Reshaping a minibinder against a Streptomyces SseB domain protein

The starting design is a 67-residue minibinder that rests its first two helices on a largely hydrophobic surface and reaches a neighbouring patch with a loop and a third helix. Its target is an SseB protein N-terminal domain-containing protein from Streptomyces, possibly represented here by a single domain. Every structure and binding effect described is computed rather than measured.

Target sequence: MPVVDEVAAGRRGFARLLGEFRRAAVLVPFDAQGSLWTADFNGVRWICAFSDEEALSRFAHAQQDAGREWEYRTVLGARLLDVMVPMLPGPAGVALDAGSDEGMLFPPVEGVVPEAAVVDLGGTR

Starting binder: MKFFDEDGRFLVSTEDSPEELVRKVYRLLLNSRDRSKNAIIARKIVKINRKGSLEDQSRESVEEALR

In silico complex, binder last:
């Protein structure tokens, strides 16, 4: 039974992290044009969100701060997943604290984002 | 272009489809031993970041969504 137990434990662990994120207030920066700061990788847009101002500051330094005024809003992780992700055109997810050793990606899959925003994986989970 | 973890194992390619990327990311999240590999992918995502033309959402519509 260890394989079945390992899969179930992994799913519970992620569900816990997802729930913590959904209840967490995170910082979401804007770009110079007043849009959300997002990163496009392989056709998936990732909204960049940060757990606190220190995390955002580290990211801002890594991004070579030309035009340095980093405006941001504080929102719940749930708002990002349930409202902001479906608002973006095409596949989108959330990148929390990207650039750190503890960065995490919340991908557009069933159970993470609303059904309309789920990327069709061709029947594979 | 291919990206590798610290052990030299293949993680992701810039040629992966959106579906392939999402599947890889999700699979790594479901295994607690692999979550550090997700952090590596997240770092690559923001390092190679090419801001797409569709990222120009109006400030008004972003503010509305954040209310």
């Amino acid at each position: 039974m260890p394989v079945v137990d390992e899969v179930a434990a992994g799913r519970r662990g992620f569900a816990r992290l997802l729930g913590e994120f959904r209840r967490a207030a995170v910082l979401v920066p804007f770009d110079a044009q007043g849009s959300l700061w997002t990163a496009d990788f392989n056709g998936v847009r990732w909204i960049c969100a940060f757990s606190d101002e220190e995390a955002l500051s580290r990211f801002a330094h890594a991004q070579q701060d030309a035009g340095r005024e980093w405006e941001y809003r504080t929102v719940l992780g749930a708002r990002l997943l349930d409202v902001m992700v479906p608002m973006l055109p095409g596949p989108a997810g959330v990148a929390l604290d990207a650039g750190s050793d503890e960065g995490m990606l919340f991908p557009p899959v069933e159970g993470v984002v609303p059904e309309a925003a789920v990327v069709d994986l061709g029947g594979t989970r | 272009m291919k990206f590798f973890d610290e052990d030299g194992r293949f993680l992701v390619s810039t040629e992966d489809s959106p579906e392939e990327l999402v599947r890889k990311v999700y699979r790594l999240l479901l295994n607690s031993r692999d979550r550090s590999k997700n952090a590596i992918i997240a770092r690559k995502i923001v390092k190679i970041n090419r801001k797409g033309s569709l990222e120009d959402q109006s400030r008004e519509s972003v503010e509305e969504a954040l209310r």

The binder's first two helices meet target Phe14, Phe41, Trp46, Leu105 and Pro107, while the third lies against target Phe30, Met84 and Met87. Each mutant carries substitutions in the binder and is compared with the incumbent, the best design so far, from which it is made.

The first mutant puts aspartate in place of Glu19, which grazes target residues 119 to 121, and alanine in place of Val46, which rests on target Phe59 and Ala98. It scores far below the starting design, with no reliable bound arrangement. Lost hydrophobic bulk could be responsible, but the substitutions cannot be judged separately.

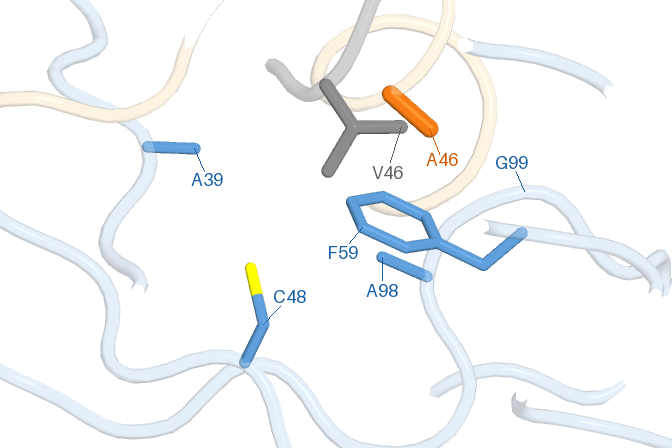
Alanine in place of Val46, with the old side chain gray, the new one orange and target residues including Phe59 and Ala98 blue. Only one of the repeated predictions is pictured each time, with dashes for its possible hydrogen bonds; some don't hold up in repeat predictions, and the text doesn't count them.

Next comes asparagine in place of Asp56, a loop residue that brushes target Ser35. Predicted binding is essentially unchanged, and aspartate stays. The asparagine makes no lasting contact, suggesting that this charge matters little.

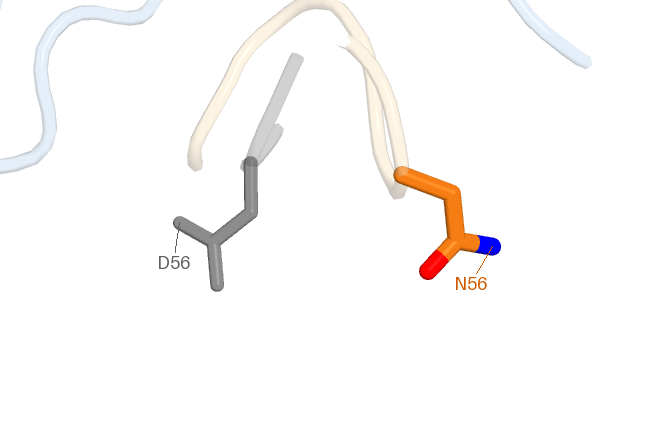
Asparagine in place of Asp56, with the old binder laid onto the new pose and no target residue near enough to draw.

Glycine in place of Asn49 removes a side chain that leans on target Ala39, just after the second helix. This mutant is predicted to bind more tightly and becomes the incumbent. Gly49 only skims target Asp40 and Phe41, but binder Arg50 gains a backbone-to-backbone hydrogen bond with target Asp40, and binder Lys51 settles on target Trp37. Glycine's conformational freedom may let the loop fit more closely.

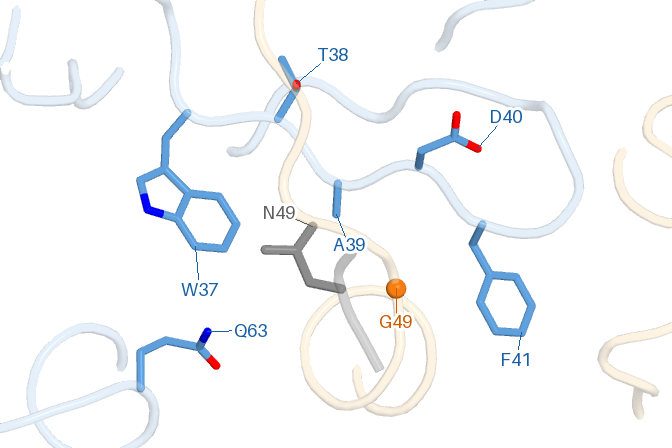
Glycine in place of Asn49, with target Trp37, Ala39, Asp40 and Phe41.

In the same loop, tryptophan goes in place of Lys51, which touches target Trp37 and forms a salt bridge with target Asp31. Predicted binding is weaker, so lysine remains. The ring spreads across target Pro29, Phe30, Trp37 and their neighbours, but the salt bridge disappears, as do backbone hydrogen bonds to target Thr38 and Asp40. The extra packing apparently fails to repay those losses.

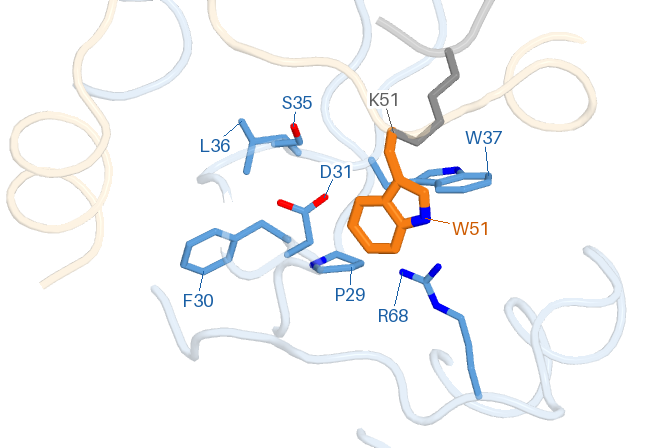
Tryptophan in place of Lys51, with the old binder laid onto the new pose near target Phe30, Asp31 and Trp37.

Another mutant combines serine in place of Thr14, a loop residue against target Phe41, with phenylalanine in place of Leu29, which meets target Phe14, Met104 and Pro107 from the first helix. It scores below the incumbent. The new ring additionally reaches target Leu105 and Phe106, while the serine leaves target Phe41 and merely grazes Asn42. Either crowding by the ring or lost loop packing could be the cost.

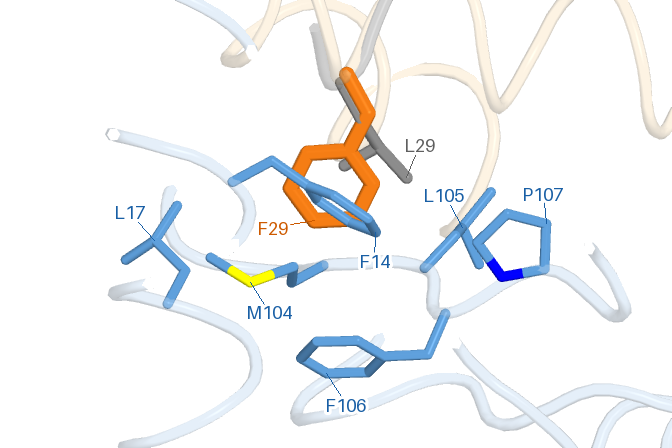
Phenylalanine in place of Leu29, with target Phe14, Met104 and Pro107.

Tyrosine now goes in place of both Asp16, which has a backbone hydrogen bond with target Asn42, and Ile48, which lies on target Phe41. Predicted binding is stronger, and both substitutions carry forward. Tyr16 keeps the hydrogen bond, and Tyr48 touches target Phe41 only lightly. Binder Phe3 and Asn38 gain contacts with target Phe41 and Leu105 respectively, so the benefit may be indirect, and neither tyrosine can be credited alone.

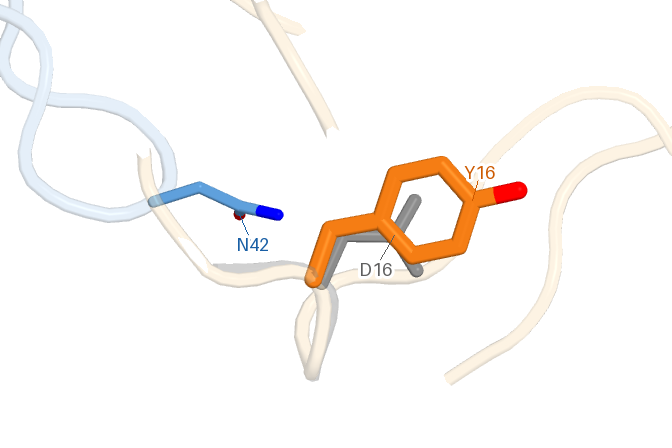
Tyrosine in place of Asp16, beside target Asn42.

Phenylalanine in place of Val22 alters a first-helix contact with target Pro108 and Leu121. The mutant scores far below the incumbent. No dependable pose emerges, plausibly because a space suited to valine cannot hold an aromatic ring.

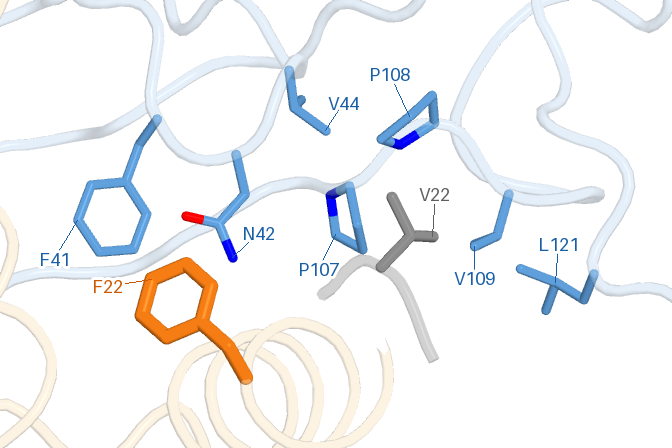
Phenylalanine in place of Val22, overlaid on the earlier pose with target Pro108 and Leu121.

The next pair is isoleucine in place of Leu30, which contacts target Arg11 and Phe14, and phenylalanine in place of Ile45, which sits among target Phe41, Trp46 and Leu105. Predicted binding is much weaker, and the binder's placement becomes uncertain. The ring may overfill the hydrophobic patch, although isoleucine's branching near the backbone could also disturb the first helix.

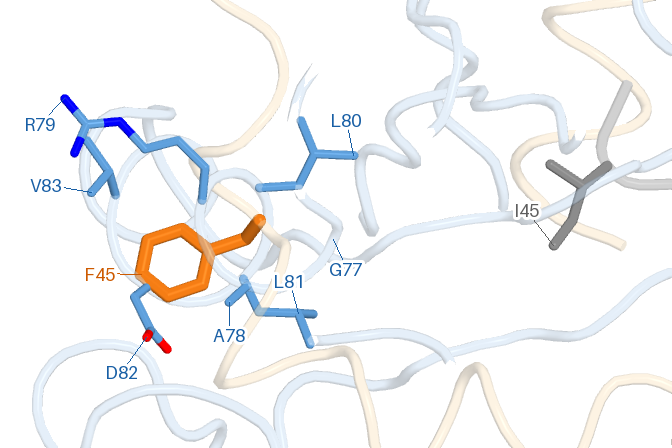
Phenylalanine in place of Ile45, overlaid on the earlier pose, with target Gly77 through Val83 drawn.

Proline in place of Ala39 changes the second helix where it approaches target Asp101 and Gly103. This mutant is predicted to bind far more weakly and has no convincing pose. Proline lacks the backbone amide hydrogen used in helical bonding, so it probably distorts this segment.

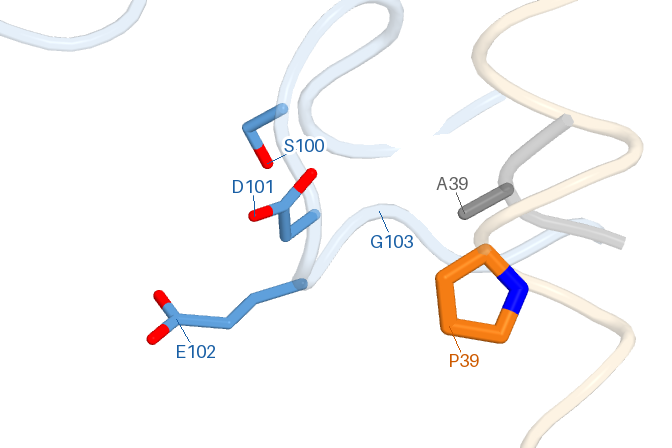
Proline in place of Ala39, with target Ser100 through Gly103.

Tyrosine in place of Arg43, which contacts target Gly99 and pairs with target Asp101, comes with valine in place of Gly49, which skims target Asp40 and Phe41. The result scores far below the incumbent, without a trustworthy bound structure. Losing the salt bridge and restricting the loop are both reasonable suspects.

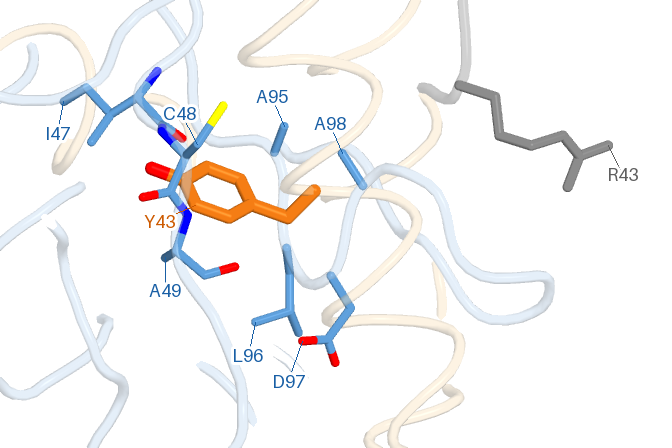
Tyrosine in place of Arg43, overlaid on the earlier pose, with target Cys48, Asp97 and Ala98 among the residues drawn.

Valine in place of Thr14 revisits that loop contact with target Phe41. Predicted binding is weaker, and threonine stays. Like serine earlier, valine gives up this contact and only brushes target Asn42. Threonine's hydroxyl and methyl groups may both be needed to position the loop.

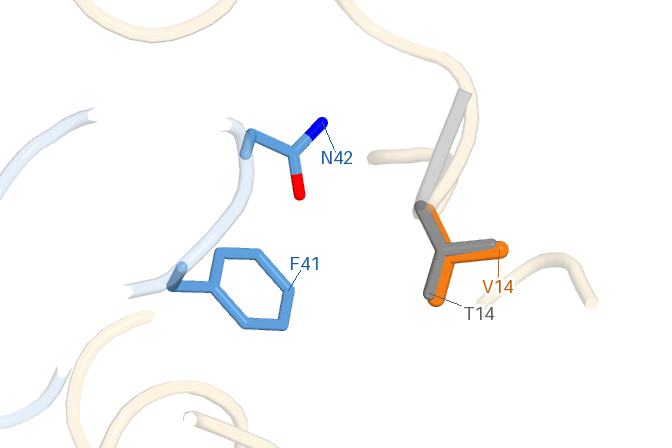
Valine in place of Thr14, with target Phe41 and Asn42.

On the first helix, tyrosine goes in place of Leu21, which nestles among target Phe41, Asn42, Val44 and Trp46. The mutant is predicted to bind much more weakly. Tyrosine touches the same residues, so the contacts do not explain the drop, though its size or polar tip may fit poorly.

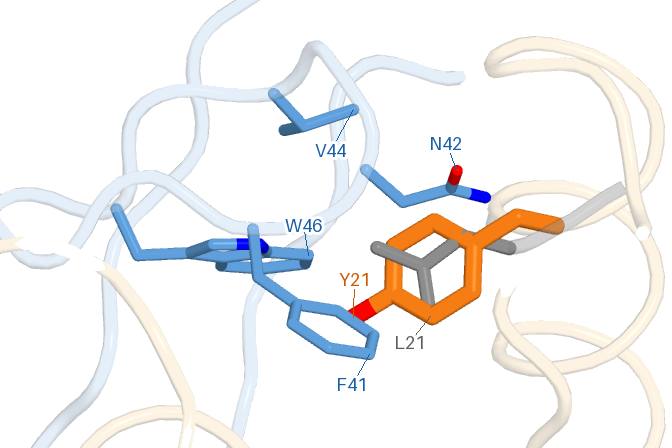
Tyrosine in place of Leu21, with target Phe41, Asn42, Val44 and Trp46.

Aspartate in place of Tyr16 restores the original residue at the backbone hydrogen bond to target Asn42. It comes with isoleucine in place of Val25, which rests on target Leu105 and Pro107. The pair scores above the incumbent and is kept. The hydrogen bond persists, and Ile25 also reaches target Trp46, although binder Leu21 loses its own contact there. The added carbon may fill hydrophobic space, but its effect is not isolated.

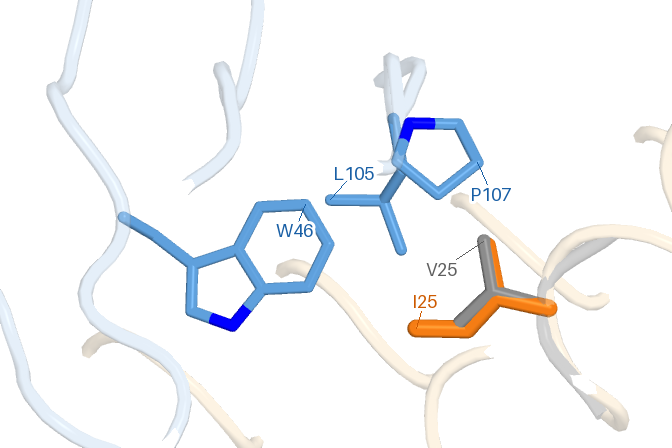
Isoleucine in place of Val25, with target Trp46, Leu105 and Pro107.

Glycine in place of Leu21 removes the side chain now lying on target Phe41 and Val44. Predicted binding is weaker. Glycine holds no steady contact, and binder Asp16 loses its hydrogen bond to target Asn42. Together with the tyrosine result, this suggests a site suited to a medium-sized aliphatic residue.

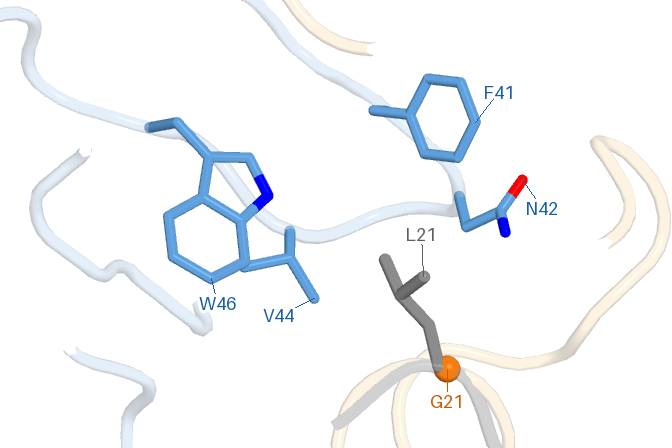
Glycine in place of Leu21, with target Phe41 and Val44.

Tyrosine in place of Lys51, which leans on target Trp37, accompanies aspartate in place of Arg67, the terminal residue grazing target Arg79. This mutant scores far below the incumbent. The tyrosine covers target Trp37, Thr38 and Ala39, the aspartate still grazes target Arg79, and binder Val46 loses its contact with target Trp37. These shifts do not clearly account for so large a fall.

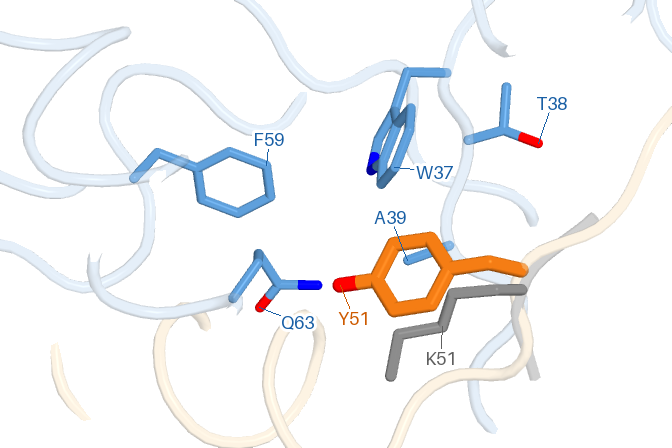
Tyrosine in place of Lys51, with target Trp37, Thr38 and Ala39.

Isoleucine in place of Val12 enlarges a second-strand residue in light contact with target Phe41. The mutant is predicted to bind more weakly. Isoleucine sits more fully on that ring, but binder Val46 again parts from target Trp37, so a local gain may unsettle packing elsewhere.

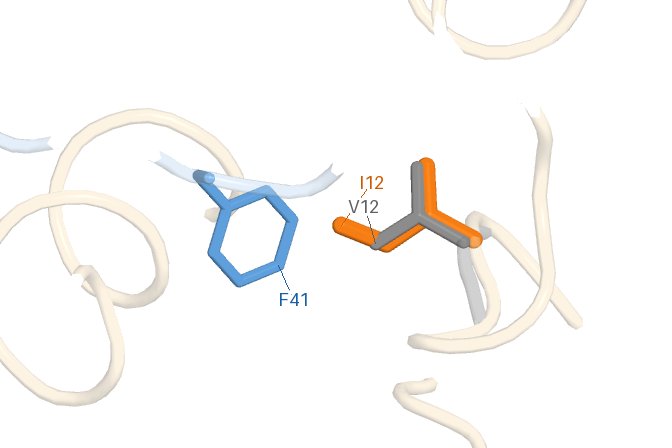
Isoleucine in place of Val12, beside target Phe41.

Valine in place of Ile41 shortens a second-helix residue touching target Leu105. It scores about level with the incumbent, which is retained. Valine keeps that contact, suggesting that the extra carbon is dispensable.

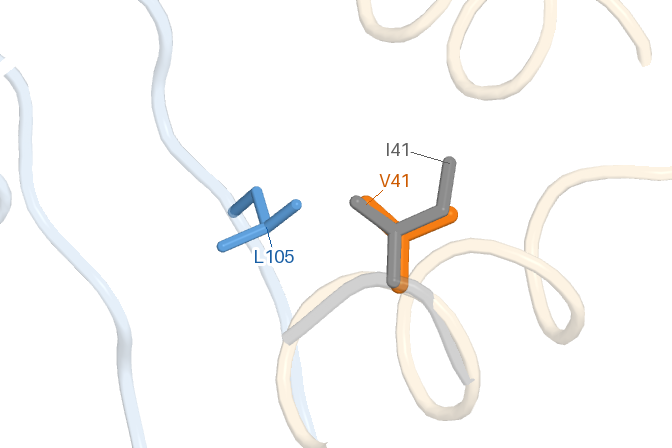
Valine in place of Ile41, beside target Leu105.

The best design overall carries isoleucine in place of Val25, tyrosine in place of Ile48 and glycine in place of Asn49. It scores far above the start, and its interface is predicted with confidence.

Final binder: MKFFDEDGRFLVSTEDSPEELVRKIYRLLLNSRDRSKNAIIARKIVKYGRKGSLEDQSRESVEEALR

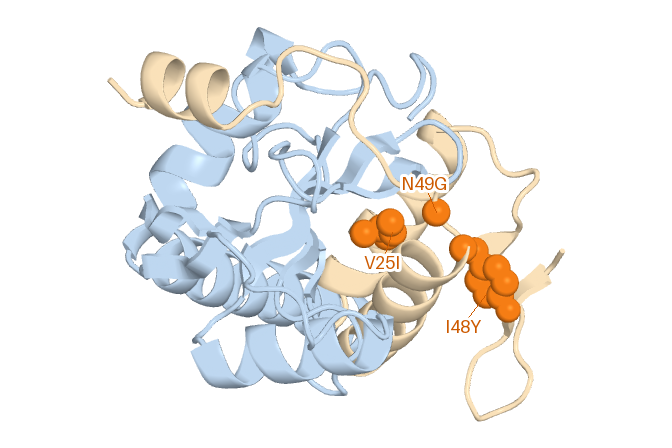
The final complex, with the target pale blue, the binder pale orange and side chains that differ from the start as orange spheres.

The predictions favor closely fitted aliphatic side chains over the target's hydrophobic surface. Binder Leu21, Ile25, Leu29 and Ile45 cover target Phe14, Phe41, Trp46, Leu105 and Pro107, flanked by the compact binder residues Val22 and Val46. On the third helix, binder Val62 and Leu66 cover the patch around target Met84. Binder Arg43, Arg59 and Glu63 supply complementary charges for target Asp101, Glu71 and Arg73 respectively, though none of these pairs is tested alone.

They also favor threonine at binder position 14 and a loop with Gly49 and Lys51 that hydrogen bonds to the target's backbone. The binder substitutions to avoid are aromatic rings at 21, 22 and probably 51, glycine at 21, isoleucine at 12 and proline at 39. Against this target, touching more residues does not reliably strengthen predicted binding, and fit appears to matter more than bulk.